Biochemist: The chemical problem is a mixed surface, with greasy side chains that would shed water lying among charged and polar ones that need partners. It belongs to a helix-turn-helix protein from Aquabacterium, possibly just one domain.

The target sequence is: MHSPDDQLARELNANPEFALFMLDLPIVVQRAFIPLTGRVTAALMLSWAIQVTDEPGVADAEGWFAKGNDEWHADIGLSRDELQTARDCLEQLGLLEVKREATEPGTSAFRRVNHYRVDLKRLSQLLLAHAEKLRQAKGMH

Our starting minibinder, the first template, is: METTKYKLAKEILENATDGDLTALFIENLPIEVEAGEDPKEKVKAYLEENPEATDELVEILAKQ

This is the structural model for those sequences.
């Protein structure tokens, strides 16, 4: 019987994607969102918001999900100040809608948290405008 | 159901002002368009069957 270390080494050499799976769950940032927003922290938050929207049972039928500041920090590692800056950036661009509501409608509003929705129409418009700007810059040749 | 990234791709296709962007996507994705077919619908159908390709569509825009 091969030792566990020998078997692991063979699997890593034969399948490098296995090494990435052995790490904790990755945080994926859409590269295009960095120049689009002008902030890597905003790009990270936007990328994660899109992923959260698709998690089963998380977003409502209109695309709203509830998420507390501690949950954002646990998920993507932004400090309180970094999160506020990223949130303000995305709100100002119209990419992320934010409202503060009770988590469970029809019950006591004992605890309120921010609810978020990604504005996909606005995101598409900004992406197309950015792409056009890049094409004009490259088309100087 | 439809993923958020697929919904984004649909918004991109609907907001594109001409066929040049649709042609760009067809050039960079393995999509075949026959005579008489609507290129936007072929891209949409491809993304329905290959939702991970939406990330490529977004990055294609960012590289232009």
């Amino acid at each position: 019987m091969h030792s566990p270390d020998d078997q692991l080494a063979r699997e890593l050499n034969a399948n490098p994607e296995f090494a990435l799976f052995m790490l904790d769950l990755p945080i994926v940032v859409q590269r295009a969102f960095i120049p689009l927003t002008g902030r890597v922290t905003a790009a990270l938050m936007l990328s994660w918001a899109i992923q959260v929207t698709d998690e089963p049972g998380v977003a409502d039928a209109e695309g709203w999900f509830a998420k507390g500041n501690d949950e954002w920090h646990a998920d993507i590692g932004l400090s309180r100040d970094e999160l506020q800056t990223a949130r303000d950036c995305l709100e100002q661009l119209g990419l992320l809608e934010v409202k503060r509501e009770a988590t469970e409608p029809g019950t006591s509003a004992f605890r309120r948290v921010n609810h978020y929705r990604v504005d996909l129409k606005r995101l598409s418009q900004l992406l197309l405008a950015h792409a056009e700007k890049l094409r004009q810059a490259k088309g100087m040749h | 159901m439809e993923t958020t990234k697929y919904k984004l791709a649909k918004e991109i296709l609907e907001n594109a002002t001409d066929g040049d962007l649709t042609a760009l996507f067809i050039e960079n994705l393995p999509i075949e368009v026959e005579a008489g077919e609507d290129p936007k619908e072929k891209v949409k159908a491809y993304l329905e069957e290959n939702p991970e390709a939406t990330d490529e569509l977004v990055e294609i825009l960012a590289k232009q």

Structural biologist: The structures and binding effects here are all inferred by computation, not observed. Each mutant is compared with the template, the best design so far.

Biochemist: Binder Asp55 hydrogen-bonds through its backbone to target Gln30, and Leu61 rests on target Leu128 and Ala131. How does D55F with L61R compare in affinity?

Structural biologist: It is predicted to fall far short, with no reliable docked position. Arginine may put a charge against a nonpolar patch, though the phenylalanine could also be responsible.

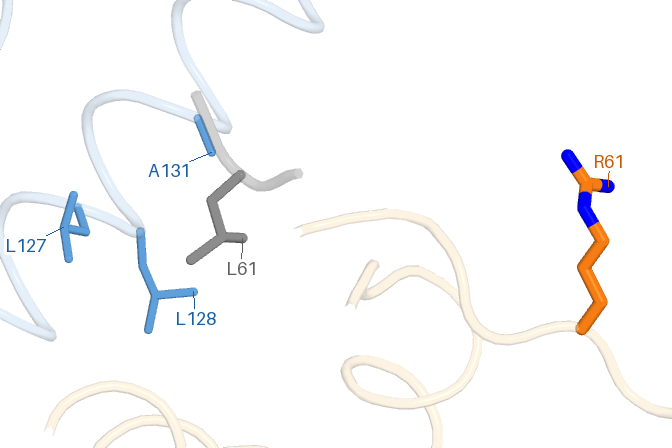
L61R overlaid on the template's pose near target Leu127, Leu128 and Ala131, with the old side chain gray, the new one orange and target residues blue. Dashes in these pictures mark polar contacts in a single prediction; a bond that most other predictions lack is treated as absent in the text.

Biochemist: Binder Leu21 touches target Arg135, while Glu59 hydrogen-bonds to target Gln30 and the backbone of Arg31 and Ala32. Is binding lost with L21I and E59N?

Structural biologist: No, a gain is predicted, and this becomes the template. Ile21 has no lasting contact and Asn59 only grazes Gln30, while binder Leu61 picks up target Leu127. These contacts don't readily explain the gain.

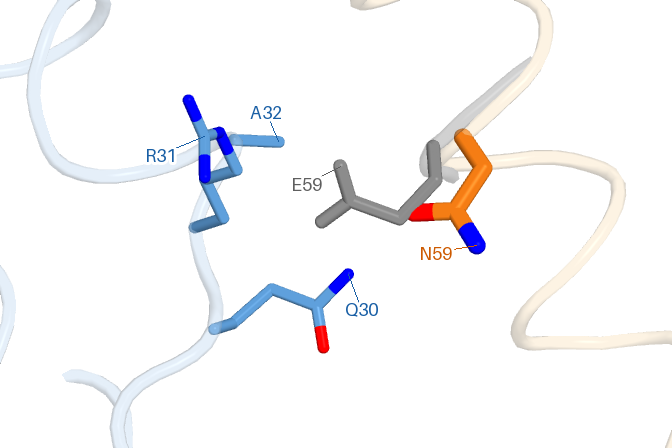
E59N beside target Gln30, Arg31 and Ala32.

Biochemist: Binder Leu8 nestles among target Leu120, Leu123, Ser124 and Leu127, and Glu11 lies against target Leu120 and Lys121. Do L8F and E11D make a better binder?

Structural biologist: No, a far worse one in the prediction, with no convincing placement. The ring may be too bulky for that space, and aspartate has less reach than glutamate.

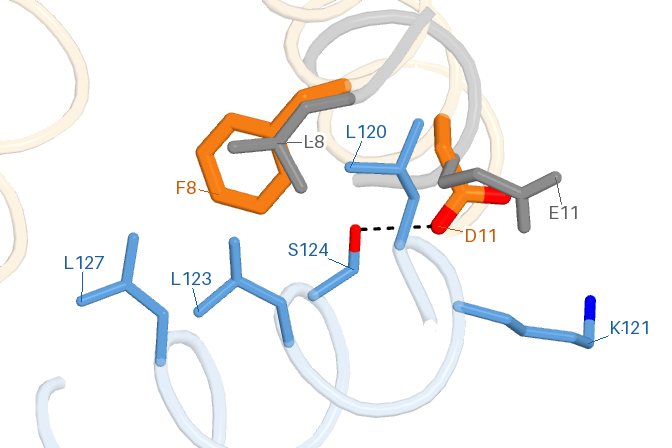
L8F and E11D with target Leu120, Lys121, Leu123, Ser124 and Leu127.

Biochemist: Would E11I and I21V change binding? Glu11 has those same neighbors, and Ile21 has no regular partner.

Structural biologist: Yes, it is modelled as much weaker. Ile11 meets target Leu120 and Ser124 but leaves Lys121, and Val21 stays uninvolved. Binder Asn15 loses its hydrogen bond to Ser124. Removing an acid beside a lysine may contribute.

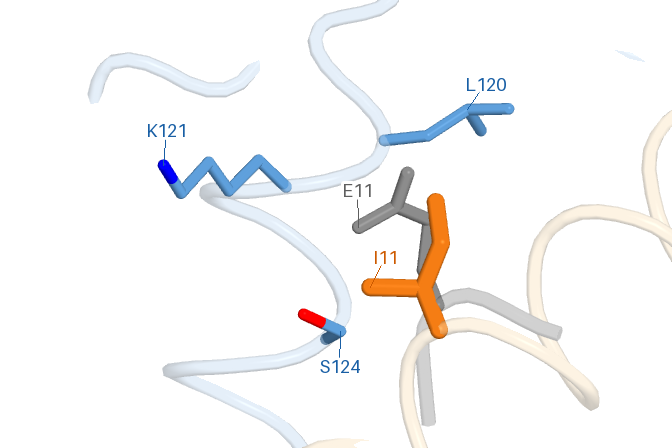
E11I with target Leu120, Lys121 and Ser124.

Biochemist: Binder Asp20 forms a salt bridge with target Arg135. Gln64 touches target Ala131, Leu134 and Arg135, and its backbone bonds to Lys138. How is binding affected by D20E and Q64I?

Structural biologist: Negatively, by prediction. Glu20 loses the bridge and sits near target Glu132, where like charges probably repel. Ile64 keeps only Arg135 and Lys138, so either mutation could cost something.

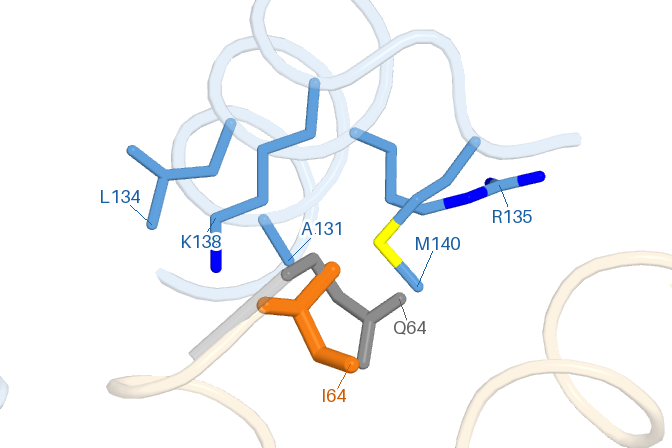
Q64I near target Ala131, Leu134, Arg135 and Lys138.

Biochemist: Binder Lys7 leans on target Leu120, and Leu8 occupies its leucine-lined space. What is the expected outcome of K7I and L8N?

Structural biologist: Probably greatly diminished binding, and no dependable complex emerges. Burying an amide among leucines is a plausible cause, although Ile7 arrives with it.

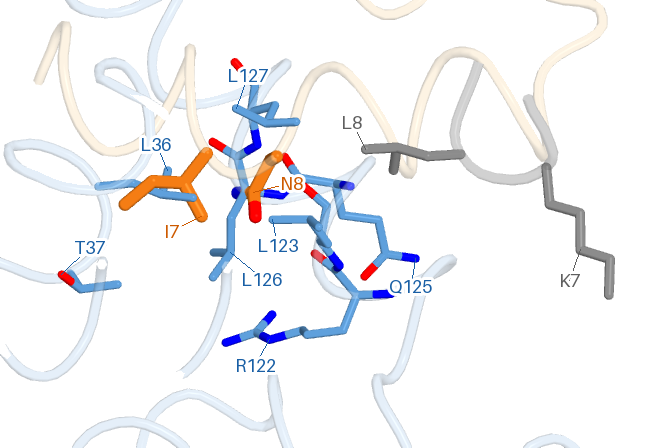
L8N and K7I overlaid on the template's pose, near target Leu123, Leu126 and Leu127.

Biochemist: Binder Asn15 hydrogen-bonds to target Ser124, and Gln64 lies along target Ala131, Leu134 and Arg135. How does N15D with Q64D compare with the template?

Structural biologist: Its predicted affinity falls short. Asp15 trades Ser124 for a salt bridge with target Lys121, and Asp64 keeps only the backbone bond to target Lys138. An exposed bridge may not repay the lost bond and packing.

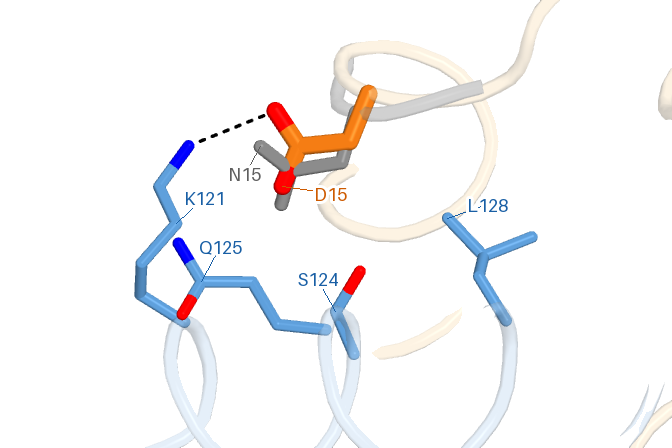
N15D with target Lys121, Ser124, Gln125 and Leu128.

Biochemist: Binder Thr4 sits against target Ile50 and Leu120, bonding to Asp54 through both side chain and backbone. Glu11 adjoins target Leu120 and Lys121. Is binding lost with T4Y and E11Q?

Structural biologist: Yes, predicted binding declines sharply. Tyr4 reaches target Thr53 and Val118, even bonding to the latter's backbone, but gives up the side-chain bond to Asp54. Gln11 touches Lys121 and Ser124 without a charge. Those losses may outweigh the wider contact.

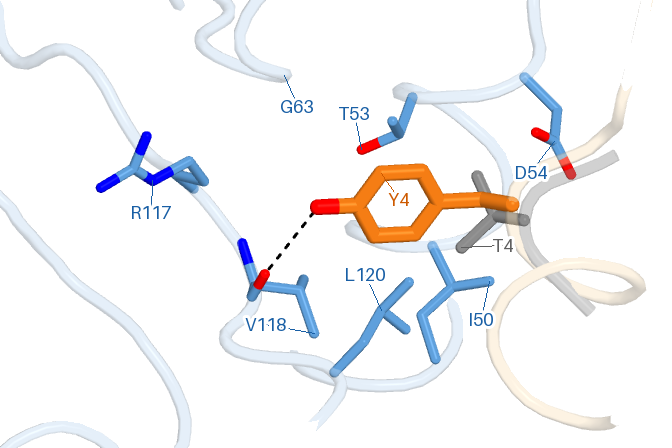
T4Y among target Ile50, Thr53, Asp54, Val118 and Leu120.

Biochemist: Binder Thr3 brushes target Asp54, and Ile12 covers target Ser124. Do T3F and I12S make a better binder?

Structural biologist: No, the model makes it much worse and cannot place it with confidence. Serine removes nonpolar bulk and may destabilize the first helix, but Phe3 is not ruled out.

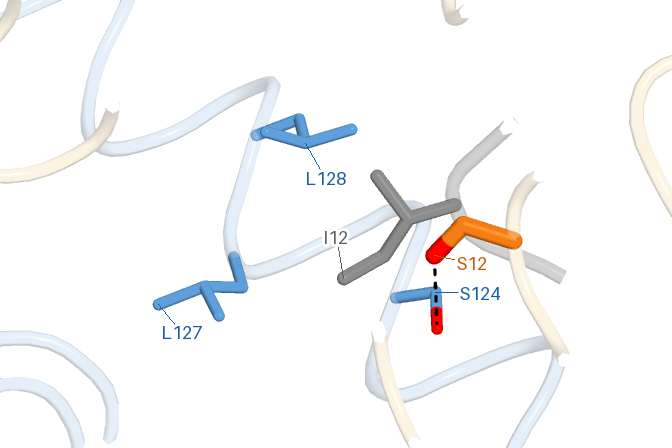
I12S near target Ser124, Leu127 and Leu128.

Biochemist: Binder Gly19 has no stable contact, and Val58 touches target Gln30 and Leu127. Would G19Q and V58I change binding?

Structural biologist: Yes, it is predicted to be much stronger, so both enter the template. Gln19 skims target Arg135, and Ile58 keeps Gln30 but not Leu127. Binder Leu8 gains target Phe33 and Lys5 bonds to Gln30, though a few other contacts go. Glutamine may steady the second helix, or isoleucine may improve the seating; their shares are unknown.

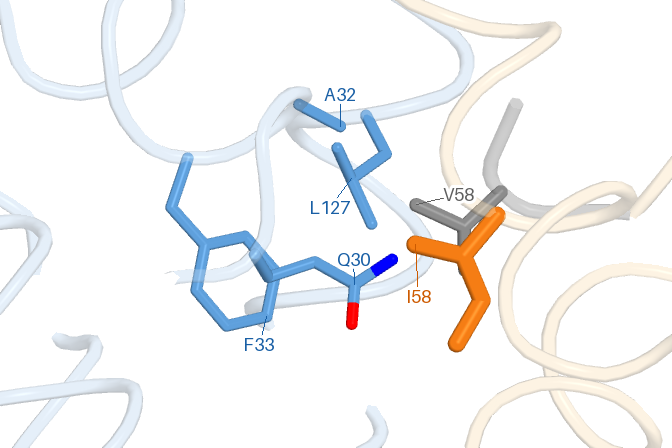
V58I with target Gln30, Ala32, Phe33 and Leu127.

Biochemist: Binder Thr3 still brushes target Asp54. Asp20 now touches target Leu128 and bridges to Arg135, close to Glu132. How is binding affected by T3S and D20G?

Structural biologist: Very negatively, according to the model. Ser3 behaves like threonine, while Gly20 loses its hold on the target. The missing salt bridge and a floppier helix are likely causes.

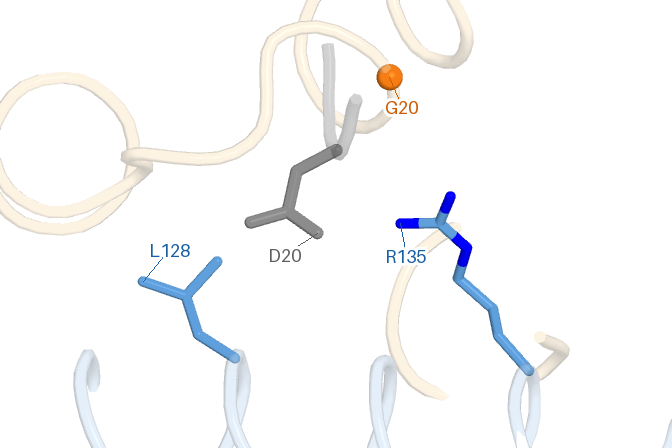
D20G beside target Leu128 and Arg135.

Biochemist: What is the expected outcome of D20G, at that same bridging position, with K63T? Binder Lys63 just reaches target Leu134.

Structural biologist: Probably far weaker binding. Neither new residue keeps a contact, and binder Leu8 again loses target Phe33. A large drop with two different companions points toward D20G, though it never appears alone.

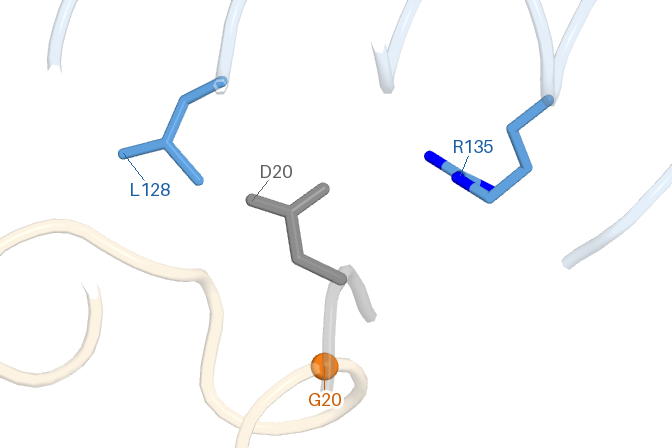
D20G with target Leu128 and Arg135.

Biochemist: Binder Met1 has no consistent partner, and Asp55 bonds through its backbone to target Gln30. How does M1P with D55S compare?

Structural biologist: It closely matches the template in predicted affinity, and the template stays. Pro1 remains free, while Ser55 keeps the backbone bond and adds a side-chain one to Gln30. An exposed hydrogen bond may do little more than replace water.

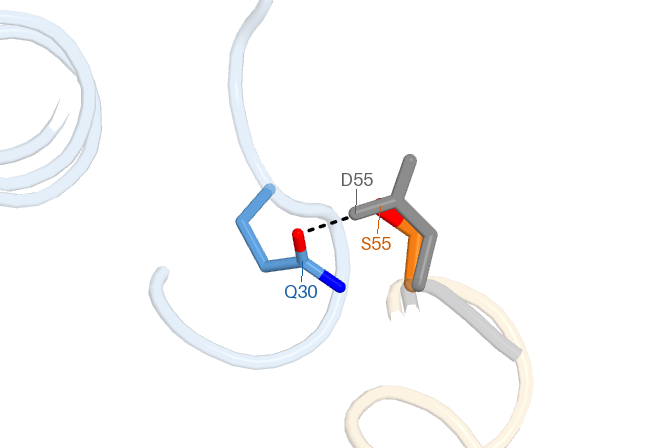
D55S beside target Gln30.

Biochemist: Binder Leu24 grazes target Ala131, and Ile58 presses on target Gln30. Is binding lost with L24M and I58Q?

Structural biologist: Yes, a steep decline is predicted. Met24 meets target Arg135, and Gln58 shifts to target Phe33, which binder Leu8 loses. Binder Ile12 also leaves target Leu128. A polar side chain at 58 may disturb the nonpolar center.

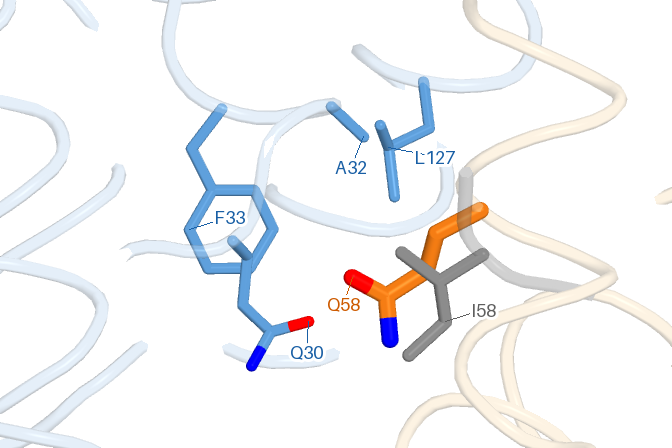
I58Q with target Gln30, Ala32, Phe33 and Leu127.

Biochemist: Beside Ile58 on target Gln30, binder Asn59 now bonds to Gln30 and the target's Ala32 backbone, and touches Arg31. Do I58V and N59A make a better binder?

Structural biologist: No, a far worse one, as modelled. Val58 still contacts Gln30, but Ala59 hardly does and its side chain cannot hydrogen-bond. Binder Leu8 loses target Phe33 too. Lost bonds and lost bulk could both matter.

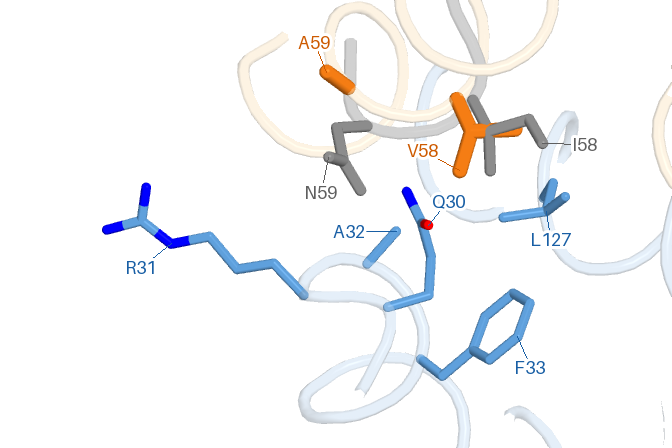
I58V and N59A with target Gln30, Arg31, Ala32 and Phe33.

Biochemist: Binder Leu8 lies among target Phe33, Leu120, Leu123, Ser124 and Leu127, and Leu61 covers target Leu127, Leu128 and Ala131. Would L8H and L61I change binding?

Structural biologist: Yes, it is expected to be far weaker, with no trustworthy pose. Histidine is a polar ring in greasy surroundings, and isoleucine branches closer to the backbone than leucine. Either may spoil the fit.

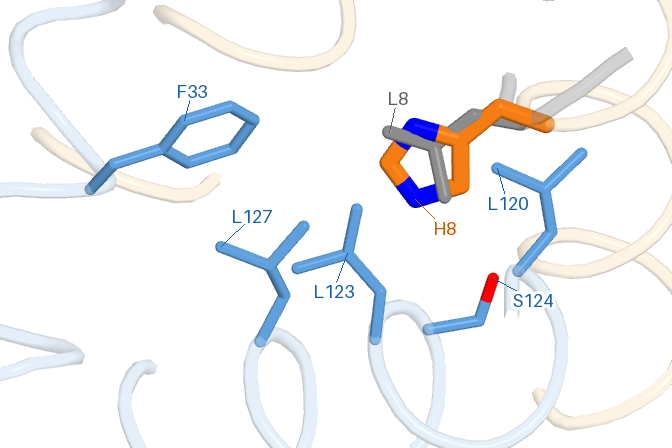
L8H among target Phe33, Leu120, Leu123, Ser124 and Leu127.

Biochemist: Binder Glu11 now touches target Lys121 and Ser124, and Asp55 retains its backbone bond to target Gln30. How is binding affected by E11L and D55A?

Structural biologist: Negatively, the prediction says. Ala55 keeps that bond, but Leu11 turns to target Leu120, which binder Leu8 loses. The two leucines may compete, and Lys121 again loses its acidic neighbor.

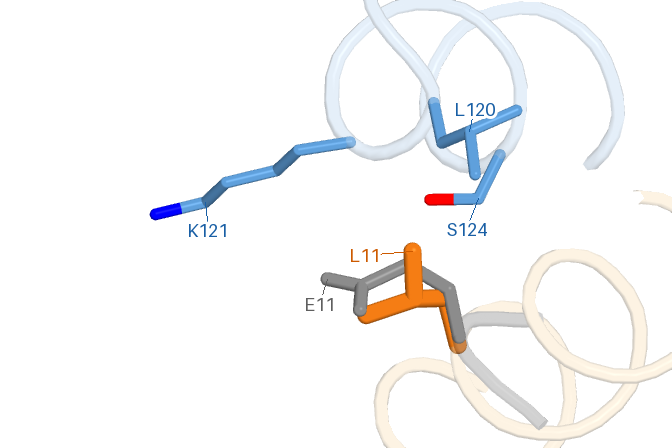
E11L with target Leu120, Lys121 and Ser124.

Biochemist: Which design is best overall?

Structural biologist: The template carrying L21I, E59N, G19Q and V58I. It is predicted to bind far better than the start, with a confidently modelled interface.

Its sequence is: METTKYKLAKEILENATDQDITALFIENLPIEVEAGEDPKEKVKAYLEENPEATDELINILAKQ

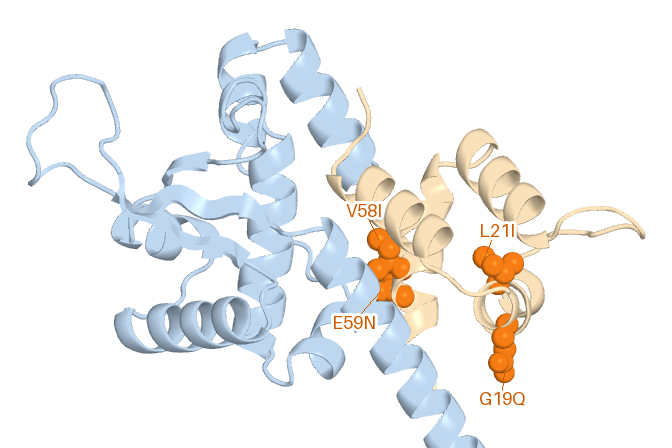
The whole final complex, with the target pale blue, the binder pale orange and side chains that differ from the start as orange spheres.

Biochemist: So what does this target want from a binder?

Structural biologist: The predictions favor an aliphatic center, with binder Leu8, Ile12 and Leu61 covering target Phe33 and the leucines at 120, 123, 127 and 128. Around it they favor well-placed polar groups: binder Thr4 at target Asp54, Glu11 by target Lys121, Asn15 at target Ser124 and Asp20 at target Arg135. Against the target's Gln30 to Ala32 stretch, they favor nonpolar Ile58 and a short amide at 59. Binder position 55 bonds through its backbone and appears to tolerate serine.

Since the mutations come in pairs, single-position lessons remain inferences. The predictions argue against rings or polar groups at binder position 8, serine at 12, arginine at 61, glutamine at 58, a bulky ring at 4, and replacing Glu11 or Asp20, even with the other acid.